# Redesigning a minibinder against a LysR family regulator

The target is a LysR family transcriptional regulator from Alphaproteobacteria.

Target sequence: MVPSFRQIRAFLAVARHLKFTRAAEELNVSQPTLTVQINQMEEALSVKLFDRNKRQVSLTPAGRNLIPLLERVLADMDEVMLASSDLALARRGTVRVAALPSVSARLLPVAMVRFKKSHPGIVVRVRDVVGEDIVALVKAEEVDFGVGIRLTPDRDIKVEDFVSDSICAFFPNGHPLETGPSILTMADCVAYPLILTGRNSSVRVLFERSMAREGVEVQVAAEANYMSTALGMVRAGLGVAVLPASAVDSGNAIGLGFKVIDAPWLSRRVGIVRKSGRSLPPVAELFIDALHEVAAGRPDANFTSARRPETRRG

Starting minibinder: MRFDFDDFSDERDENALMIFLLDRVYRRIRRRLRAAGHDGADTARLRSQMRTVLRLIAMYIRALN

A model of the two together, with the target as the first chain:
């Protein structure tokens, strides 16, 4: 008979608390179950690990000597299980990412192609979602991380700078905006009926904040939930669409004019969104590195990369 | 998220993994002993830890047989 990993965790929990009730609570087991686990470990080792006199629990010398060894075993197991491609239990991994549609359509596919060449056994699953859903999915741990914008403070979420994205006016060929300044003001845009994205989109929220700051009102020609729909409305002559610069790469913008809108708060600061206090799986960290490399290697007017702070070595 | 120990489907796989991990601990102690020299105060503690790890490895090897 030898100690199991379960019994070792029971031992270390009792060693930390020196109270069976607290250790049982930590492990989500009953106190009788925990007592059996400790007794079985002591029997397997043929040695007492605790002295249990009356109302007091203390470590024996044997118990104290085992703690650093077994803590290292469990720490090494966690590391090996998360990072290894060699163990039978975790040969392949899945990276689950939630991202803004514009990031999912352009930046992520390039990163995924490069990542697949280096890590062919790892699957990347992308959920392209709008607005606030990225934060919700990260908090619920339905994805490992997100690529998006935190529009409201949330202490359960960390956001690491990644890229910036300009907001543009899109207009049909021959529109008056085509012959004007190369960079538009808010006033230039609101002179025409606007096609806006849905109220839950980051572009819409940013545009409305900029309108409020400048004290302007707009004539809404139409609303559309997707960039492709909004661009179709522009092509049909319904108005001027307010969309991120990355919409240029969609193919749906072919033959349309566009210009950057220079206004307060009217740019998207896209970040890596992760849950506070949680370590990411090693495969997710590798994919984040690939995202930064692709963003840094693109001299692309649609995205401006944030320089990643000193490369972390794991 | 930590590995869930209820996921082991075979006791032999669990014991083999324990031997692998204990061997990593043993090698780490050996490296520290070489770095500490022959007469340091940490040498006695490291030698005691090495004996304990080798005993544990032997127990898990016997359990595989």
């Amino acid at each position: 008979m030898v100690p199991s990993f379960r019994q070792i965790r029971a031992f270390l929990a009792v060693a930390r608390h020196l109270k069976f009730t607290r250790a049982a609570e930590e492990l989500n087991v009953s106190q009788p179950t925990l007592t059996v686990q400790i007794n079985q470990m002591e029997e397997a080792l043929s040695v007492k690990l605790f002295d249990r006199n009356k109302r007091q629990v203390s470590l024996t010398p044997a118990g104290r000597n085992l703690i650093p060894l077994l803590e290292r075993v469990l720490a090494d197991m966690d590391e090996v299980m998360l990072a290894s491609s060699d163990l039978a239990l975790a040969r392949r991994g899945t990276v689950r990412v939630a991202a803004l549609p514009s990031v999912s359509a352009r930046l992520l596919p390039v990163a995924m192609v490069r990542f697949k060449k280096s890590h062919p056994g790892i699957v990347v699953r992308v959920r392209d979602v709008v607005g606030e859903d990225i934060v919700a999915l990260v908090k619920a741990e339905e994805v490992d991380f997100g690529v998006g914008i935190r529009l409201t403070p949330d202490r359960d979420i960390k956001v690491e700078d990644f890229v910036s994205d300009s907001i543009c006016a899109f207009f049909p060929n021959g529109h008056p905006l085509e012959t004007g300044p190369s960079i538009l003001t808010m006033a230039d845009c609101v002179a025409y009926p606007l096609i806006l994205t849905g109220r839950n989109s980051s572009v819409r929220v940013l545009f409305e904040r900029s309108m409020a700051r400048e004290g302007v009102e707009v004539q809404v020609a139409a609303e559309a939930n997707y960039m492709s729909t909004a661009l179709g409305m522009v092509r049909a002559g319904l108005g001027v669409a307010v969309l991120p610069a990355s919409a240029v790469d969609s193919g749906n913008a072919i033959g349309l004019g566009f210009k950057v809108i220079d206004a307060p708060w009217l740019s998207r600061r896209v970040g890596i969104v992760r849950k506070s206090g949680r370590s990411l799986p090693p495969v997710a960290e590798l994919f984040i590195d690939a995202l930064h490399e692709v963003a840094a290697g693109r001299p692309d007017a649609n995205f401006t990369s944030a320089r990643r702070p000193e490369t972390r070595r794991g | 998220m930590r590995f869930d120990f209820d996921d082991f489907s075979d006791e032999r796989d669990e014991n083999a993994l324990m031997i692998f991990l204990l061997d990593r601990v043993y090698r780490r102690i050996r490296r520290r002993l070489r770095a500490a020299g022959h007469d340091g105060a940490d040498t006695a503690r490291l030698r005691s830890q090495m004996r304990t790890v080798l005993r544990l490895i032997a127990m898990y090897i016997r359990a595989l047989n």

All structures and binding outcomes here are predictions from a modelled interface, not measurements.

## Phe5Ala and Asp6Asn

Following Phe5Ala and Asp6Asn, how does the binder compare with the starting design?

Result: It is predicted to bind comparably.

In the binder's N-terminal loop, Ala5 still touches target Phe5 but gives up Arg9, Leu74 and Met77. Asn6 replaces a salt bridge to target Arg6 with a hydrogen bond. Neither original side chain seems essential, and the starting sequence remains the working design.

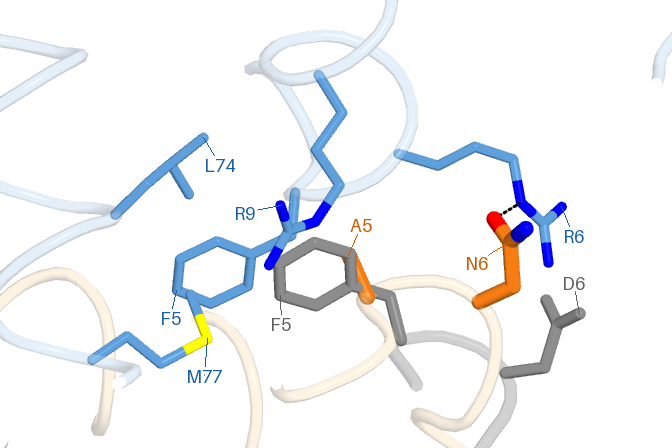
Phe5Ala and Asp6Asn beside target Phe5, Arg6, Arg9, Leu74 and Met77, with old side chains gray, new ones orange and target residues blue. Here and below, any dashes link polar atoms that lie close in one sampled model; some don't hold up in repeat predictions, and the text doesn't count them.

## Phe3Trp and Asp23Arg

What happens to binding with Phe3Trp and Asp23Arg?

Result: Predicted binding increases.

Trp3 keeps the loop's contacts with target Met77 and Met81 and adds a hydrogen bond to Asp78, which a phenyl ring cannot supply. In helix 1, Asp23 has no steady partner, whereas Arg23 hydrogen-bonds to target Ser118 and His119 and forms a salt bridge with Glu293. Either substitution could explain the gain, and both enter the working design.

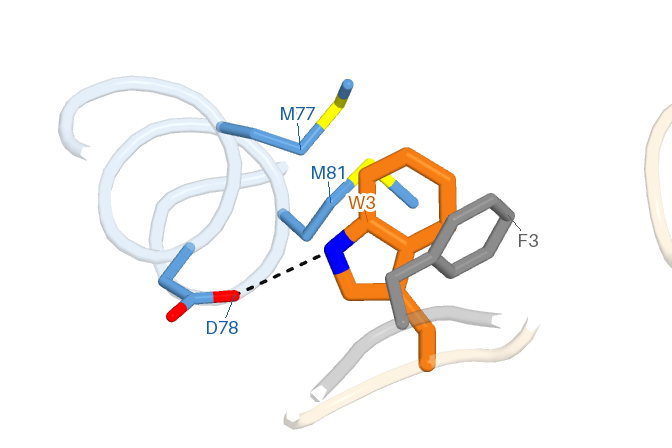
Phe3Trp near target Met77, Asp78 and Met81, with the old binder laid onto the new pose.

## Met18Gly and Leu64Gly

How would you characterise the outcome of Met18Gly and Leu64Gly?

Result: Severely impaired binding is predicted.

Met18 in helix 1 rests against target Phe5 and Ile8, while glycine only grazes Phe5. In helix 2, position 64 loses faint contacts with target Lys117 and Ser118. Glycine both removes packing and tends to destabilise helices, so either effect may contribute. Neither substitution is kept.

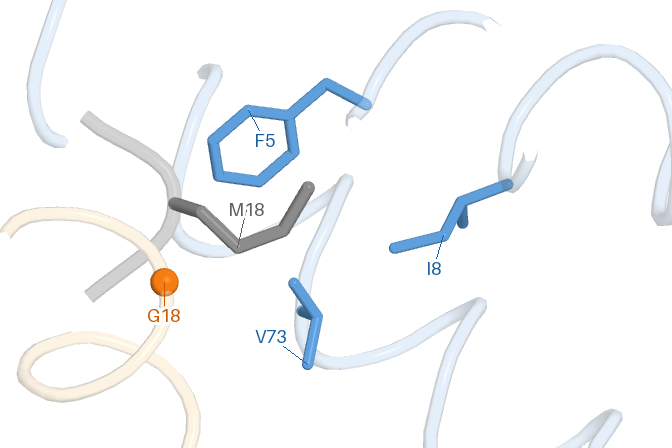
Met18Gly with target Phe5, Ile8 and Val73.

## Phe5Ile and Arg28Asp

Does the Phe5Ile and Arg28Asp variant show enhanced affinity over the working design?

Result: No, predicted affinity is comparable.

Ile5 stays against target Phe5 and Arg9, trading Met77 for Arg6. Binder Arg28 pairs with target Asp76 but sits near the positive Arg72; Asp28 pairs with Arg72 instead. Exchanging one salt bridge for another plausibly evens out, and the working design is unchanged.

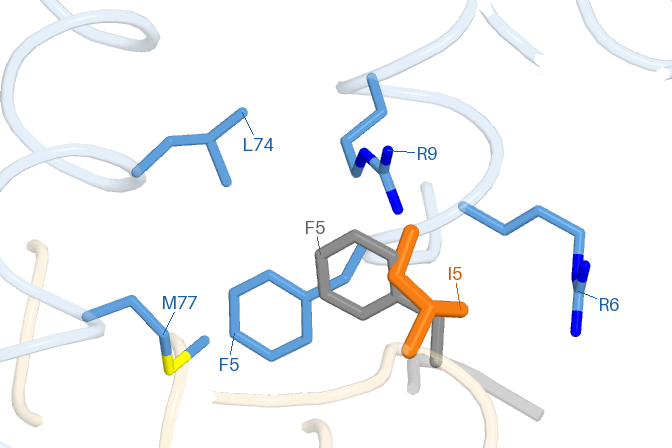
Phe5Ile among target Phe5, Arg6, Arg9, Leu74 and Met77.

## Glu14Ile and Leu56Asn

After Glu14Ile and Leu56Asn, how does the binder compare with the working design?

Result: It is predicted to bind far worse.

Glu14 in helix 1 lies against target Ser4 and Phe5 and hydrogen-bonds to the Phe5 backbone, which isoleucine's side chain cannot do. Asn56 puts a polar group where leucine brushes target Leu45 and Leu66. The variant cannot be placed reliably on the target, so these explanations are tentative. Both substitutions are dropped.

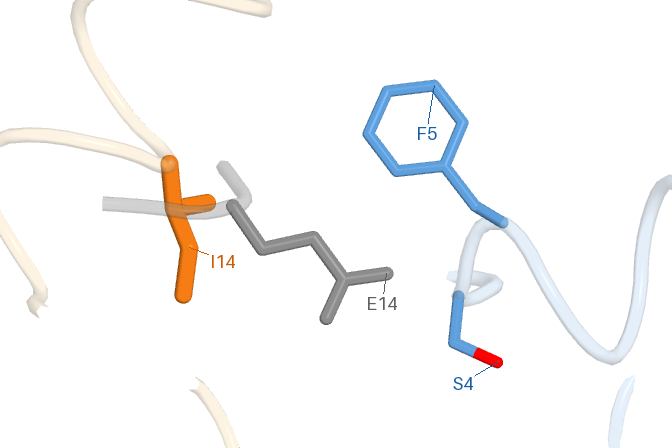
Glu14Ile by target Ser4 and Phe5, with the variant laid onto the earlier design's pose.

## Arg27Tyr and Met59Val

If Arg27Tyr and Met59Val are introduced, what happens to binding?

Result: Modelled binding decreases.

Tyr27 forfeits a salt bridge to target Asp289. In helix 2, the shorter Val59 reaches target Val2 but no longer Leu45, and binder Arg23 also loses its hydrogen bond to target Ser118. Any of these losses could matter, and the pair is set aside.

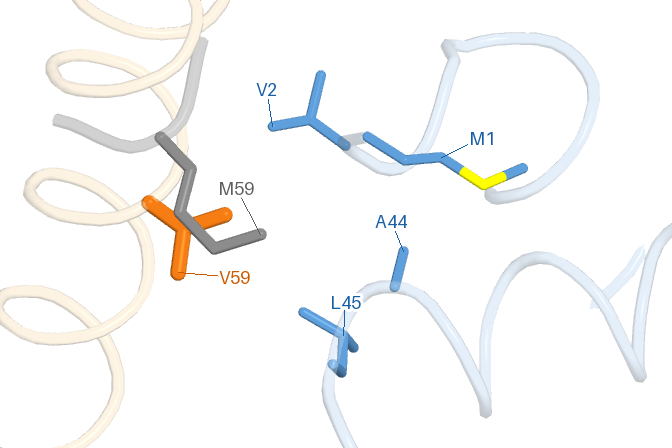
Met59Val with target Met1, Val2, Ala44 and Leu45.

## Phe5Pro, Leu17Met and Val25Leu

What is the binding outcome of Phe5Pro, Leu17Met and Val25Leu?

Result: Improved binding is predicted.

Pro5 meets target Phe5, Arg6 and Arg9 and may stiffen the loop, where Trp3 now also reaches target Phe5. Met17 preserves contacts with target Phe5 and Met77, while Leu25 keeps Arg72 and exchanges Val73 for Leu69. The fit may be closer overall, though no substitution can be credited alone. All three join the working design.

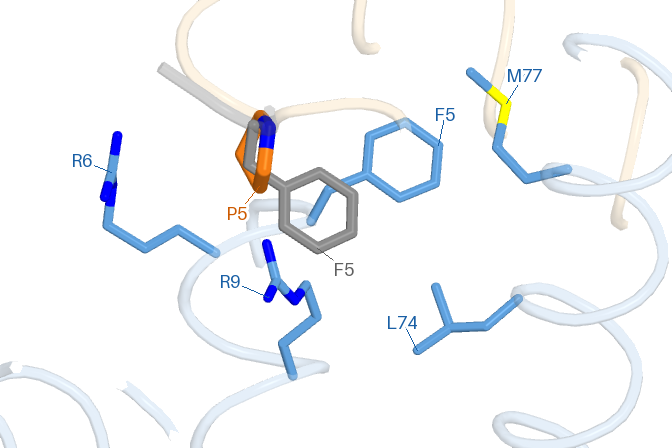
Phe5Pro among target Phe5, Arg6, Arg9, Leu74 and Met77.

## Met17Phe and Leu25Met

Do Met17Phe and Leu25Met enhance affinity?

Result: No, computed affinity is diminished.

Both helix 1 positions keep their partners, with Phe17 adding target Leu87 and Met25 adding Val73. Binder Arg24 loses its packing against target Asp76, but the contacts do not clearly explain the decline. The working design retains Met17 and Leu25.

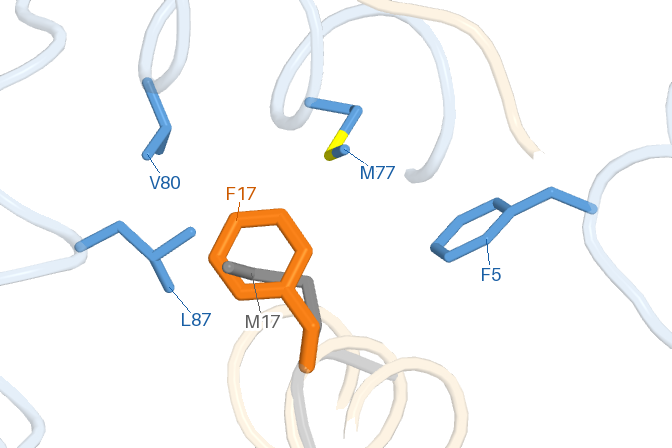
Met17Phe near target Phe5, Met77, Val80 and Leu87, with the old binder laid onto the new pose.

## Phe8Trp and Glu14Arg

With Phe8Trp and Glu14Arg, how does the binder compare with the working design?

Result: It is expected to bind worse.

The larger Trp8 shifts from target Phe5 toward Met81, and binder Trp3 loses target Phe5, Leu74 and Met77, perhaps through crowding. Arg14 lacks glutamate's hydrogen bond to the target Phe5 backbone. Binder Asp6 picks up such a bond, apparently without making up for the losses. Neither substitution is kept.

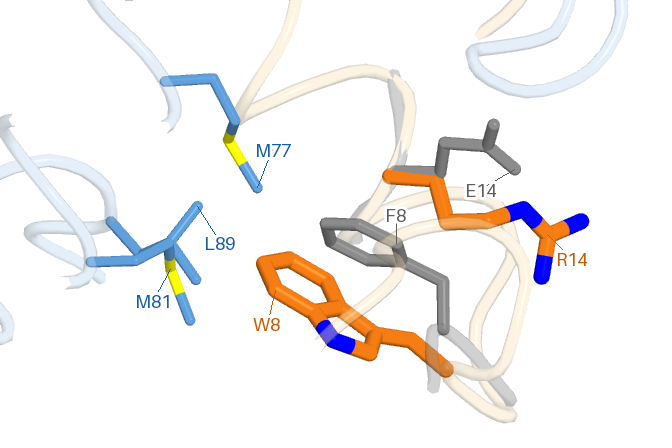
Phe8Trp and Glu14Arg with target Met77, Met81 and Leu89, the old binder laid onto the new pose.

## Leu25Glu and Tyr60Leu

What happens to binding on introducing Leu25Glu and Tyr60Leu?

Result: Predicted binding decreases sharply.

Glu25 still touches target Leu69 and Arg72 but brings a negative charge near Asp76. Leu60 keeps target Val2 but loses tyrosine's packing against Pro3 and its hydrogen bond to that backbone. The salt bridge from binder Arg24 to target Asp76 also disappears. Repulsion and lost anchoring may both contribute, and the variant is discarded.

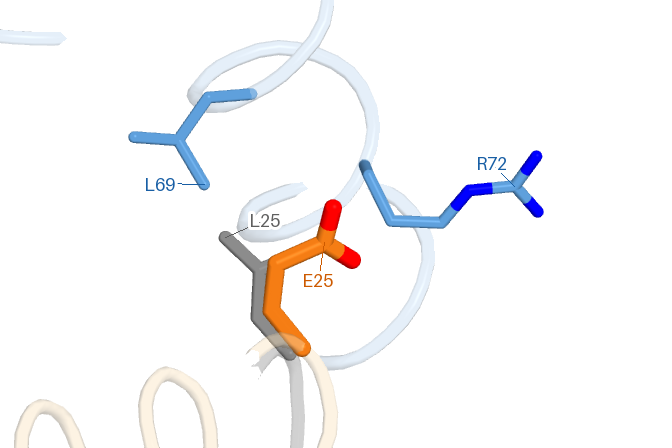
Leu25Glu by target Leu69 and Arg72, with the old binder laid onto the new pose.

## Phe8Ile, Arg28Ile and Ile29Ala

How would you describe the outcome of Phe8Ile, Arg28Ile and Ile29Ala?

Result: Greatly impaired binding is predicted.

Ile8 touches target Phe5 and Met77 just as phenylalanine does, though perhaps less snugly. In helix 1, Ile28 loses target Arg72 and Ala29 loses a faint contact with Leu69. These modest changes do not fully explain so large a drop. The working design stands.

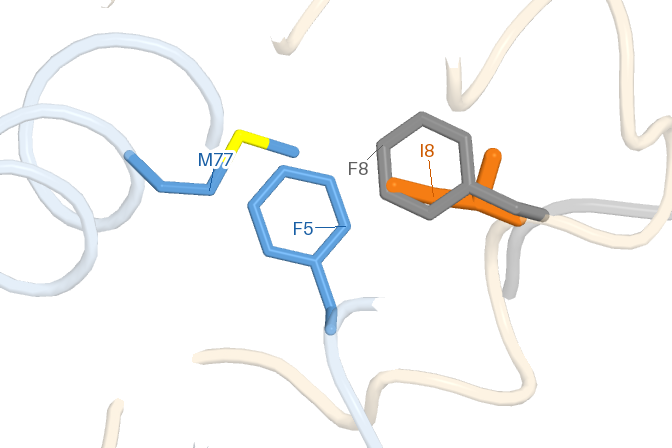
Phe8Ile by target Phe5 and Met77, with the old binder laid onto the new pose.

## Asp7Ile and Phe20Tyr

Does the Asp7Ile and Phe20Tyr variant show enhanced affinity?

Result: Yes, predicted affinity is enhanced.

Asp7 in the loop has no stable partner, whereas Ile7 settles against target Met81. Position 20 only skims target Val80 with either ring. The new hydrophobic contact is a plausible cause, although its effect is not isolated. Both substitutions enter the working design.

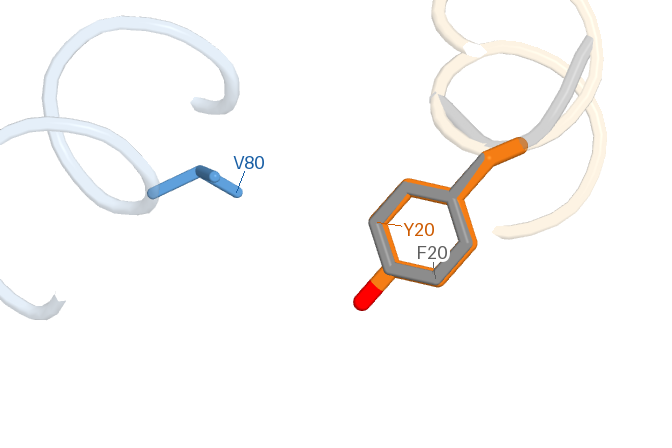
Phe20Tyr near target Val80, with the old binder laid onto the new pose.

## Arg28Lys and Leu56Ala

Following Arg28Lys and Leu56Ala, how does the binder compare with the working design?

Result: It is predicted to bind worse.

Lys28 keeps the salt bridge to target Asp76 and stays near the like charge of Arg72, but no longer packs against it. Ala56 gives up light contacts with target Leu45 and Leu66, and binder Arg24 loses its own bridge to Asp76. These small losses may add up, and neither substitution is kept.

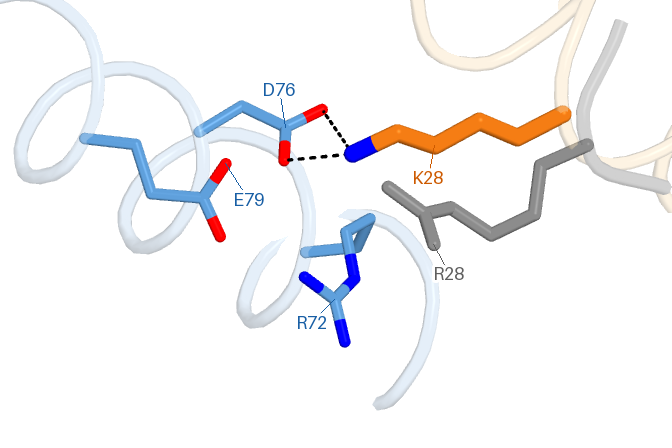
Arg28Lys with target Arg72, Asp76 and Glu79.

## Met18Ile and Arg32Glu

What do Met18Ile and Arg32Glu do to binding?

Result: Predicted binding stays about the same.

Ile18 holds on to target Phe5 while losing Ile8, suggesting that the Ile8 contact is dispensable. Binder position 32 has no steady target contact with either charge. The working design is unchanged.

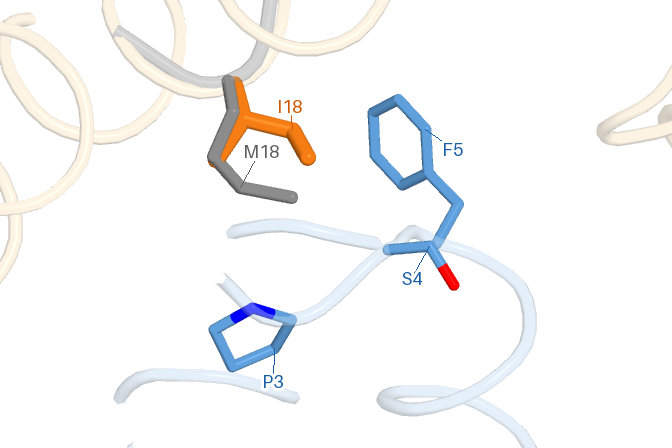
Met18Ile near target Pro3, Ser4 and Phe5, with the old binder laid onto the new pose.

## The final design

The best design carries Phe3Trp, Phe5Pro, Asp7Ile, Leu17Met, Phe20Tyr, Asp23Arg and Val25Leu. It is predicted to bind far better than the start, with a confidently modelled interface.

Final sequence: MRWDPDIFSDERDENAMMIYLLRRLYRRIRRRLRAAGHDGADTARLRSQMRTVLRLIAMYIRALN

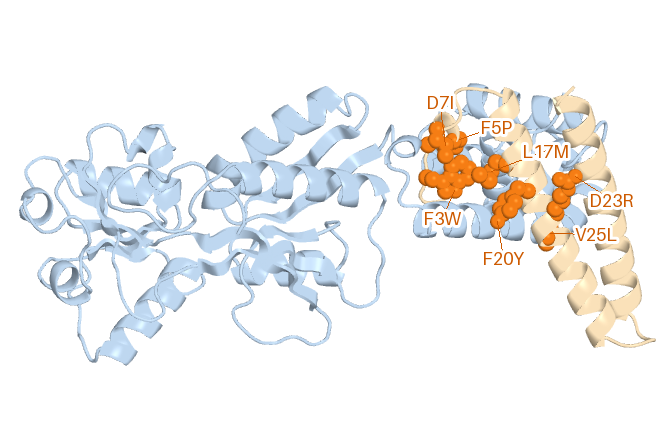
The final complex, with the target pale blue, the binder pale orange and side chains that differ from the start as orange spheres.

## What this target wants

The predictions favor hydrophobic cover over target Phe5, Met77 and Met81, supplied by binder Trp3, Ile7 and Phe8 in the loop and Met17, Met18 and Leu21 in helix 1. Binder position 5 needs no aromatic ring, and position 18 tolerates isoleucine. Further along, Leu25 covers target Leu69, and Met59 spans target Val2 and Leu45.

Around that core, the favored designs make hydrogen bonds from Trp3 to target Asp78, and from Glu14 and Tyr60 to the target backbone at Phe5 and Pro3. Binder Arg24 and Arg28 pair with target Asp76, although an aspartate at 28 can pair with Arg72 instead. Arg23's early contacts do not persist in the final interface, so its role is uncertain.

Because substitutions come in groups, individual blame is an inference. Still, the predictions disfavor variants that put glycine in the helices, remove the hydrogen bonds from Glu14 or Tyr60, place a negative charge at 25, or replace Phe8, Leu56 or Met59. Extra bulk is no guarantee either: the variant with Phe17 and Met25 touches more of the target yet is predicted to bind worse.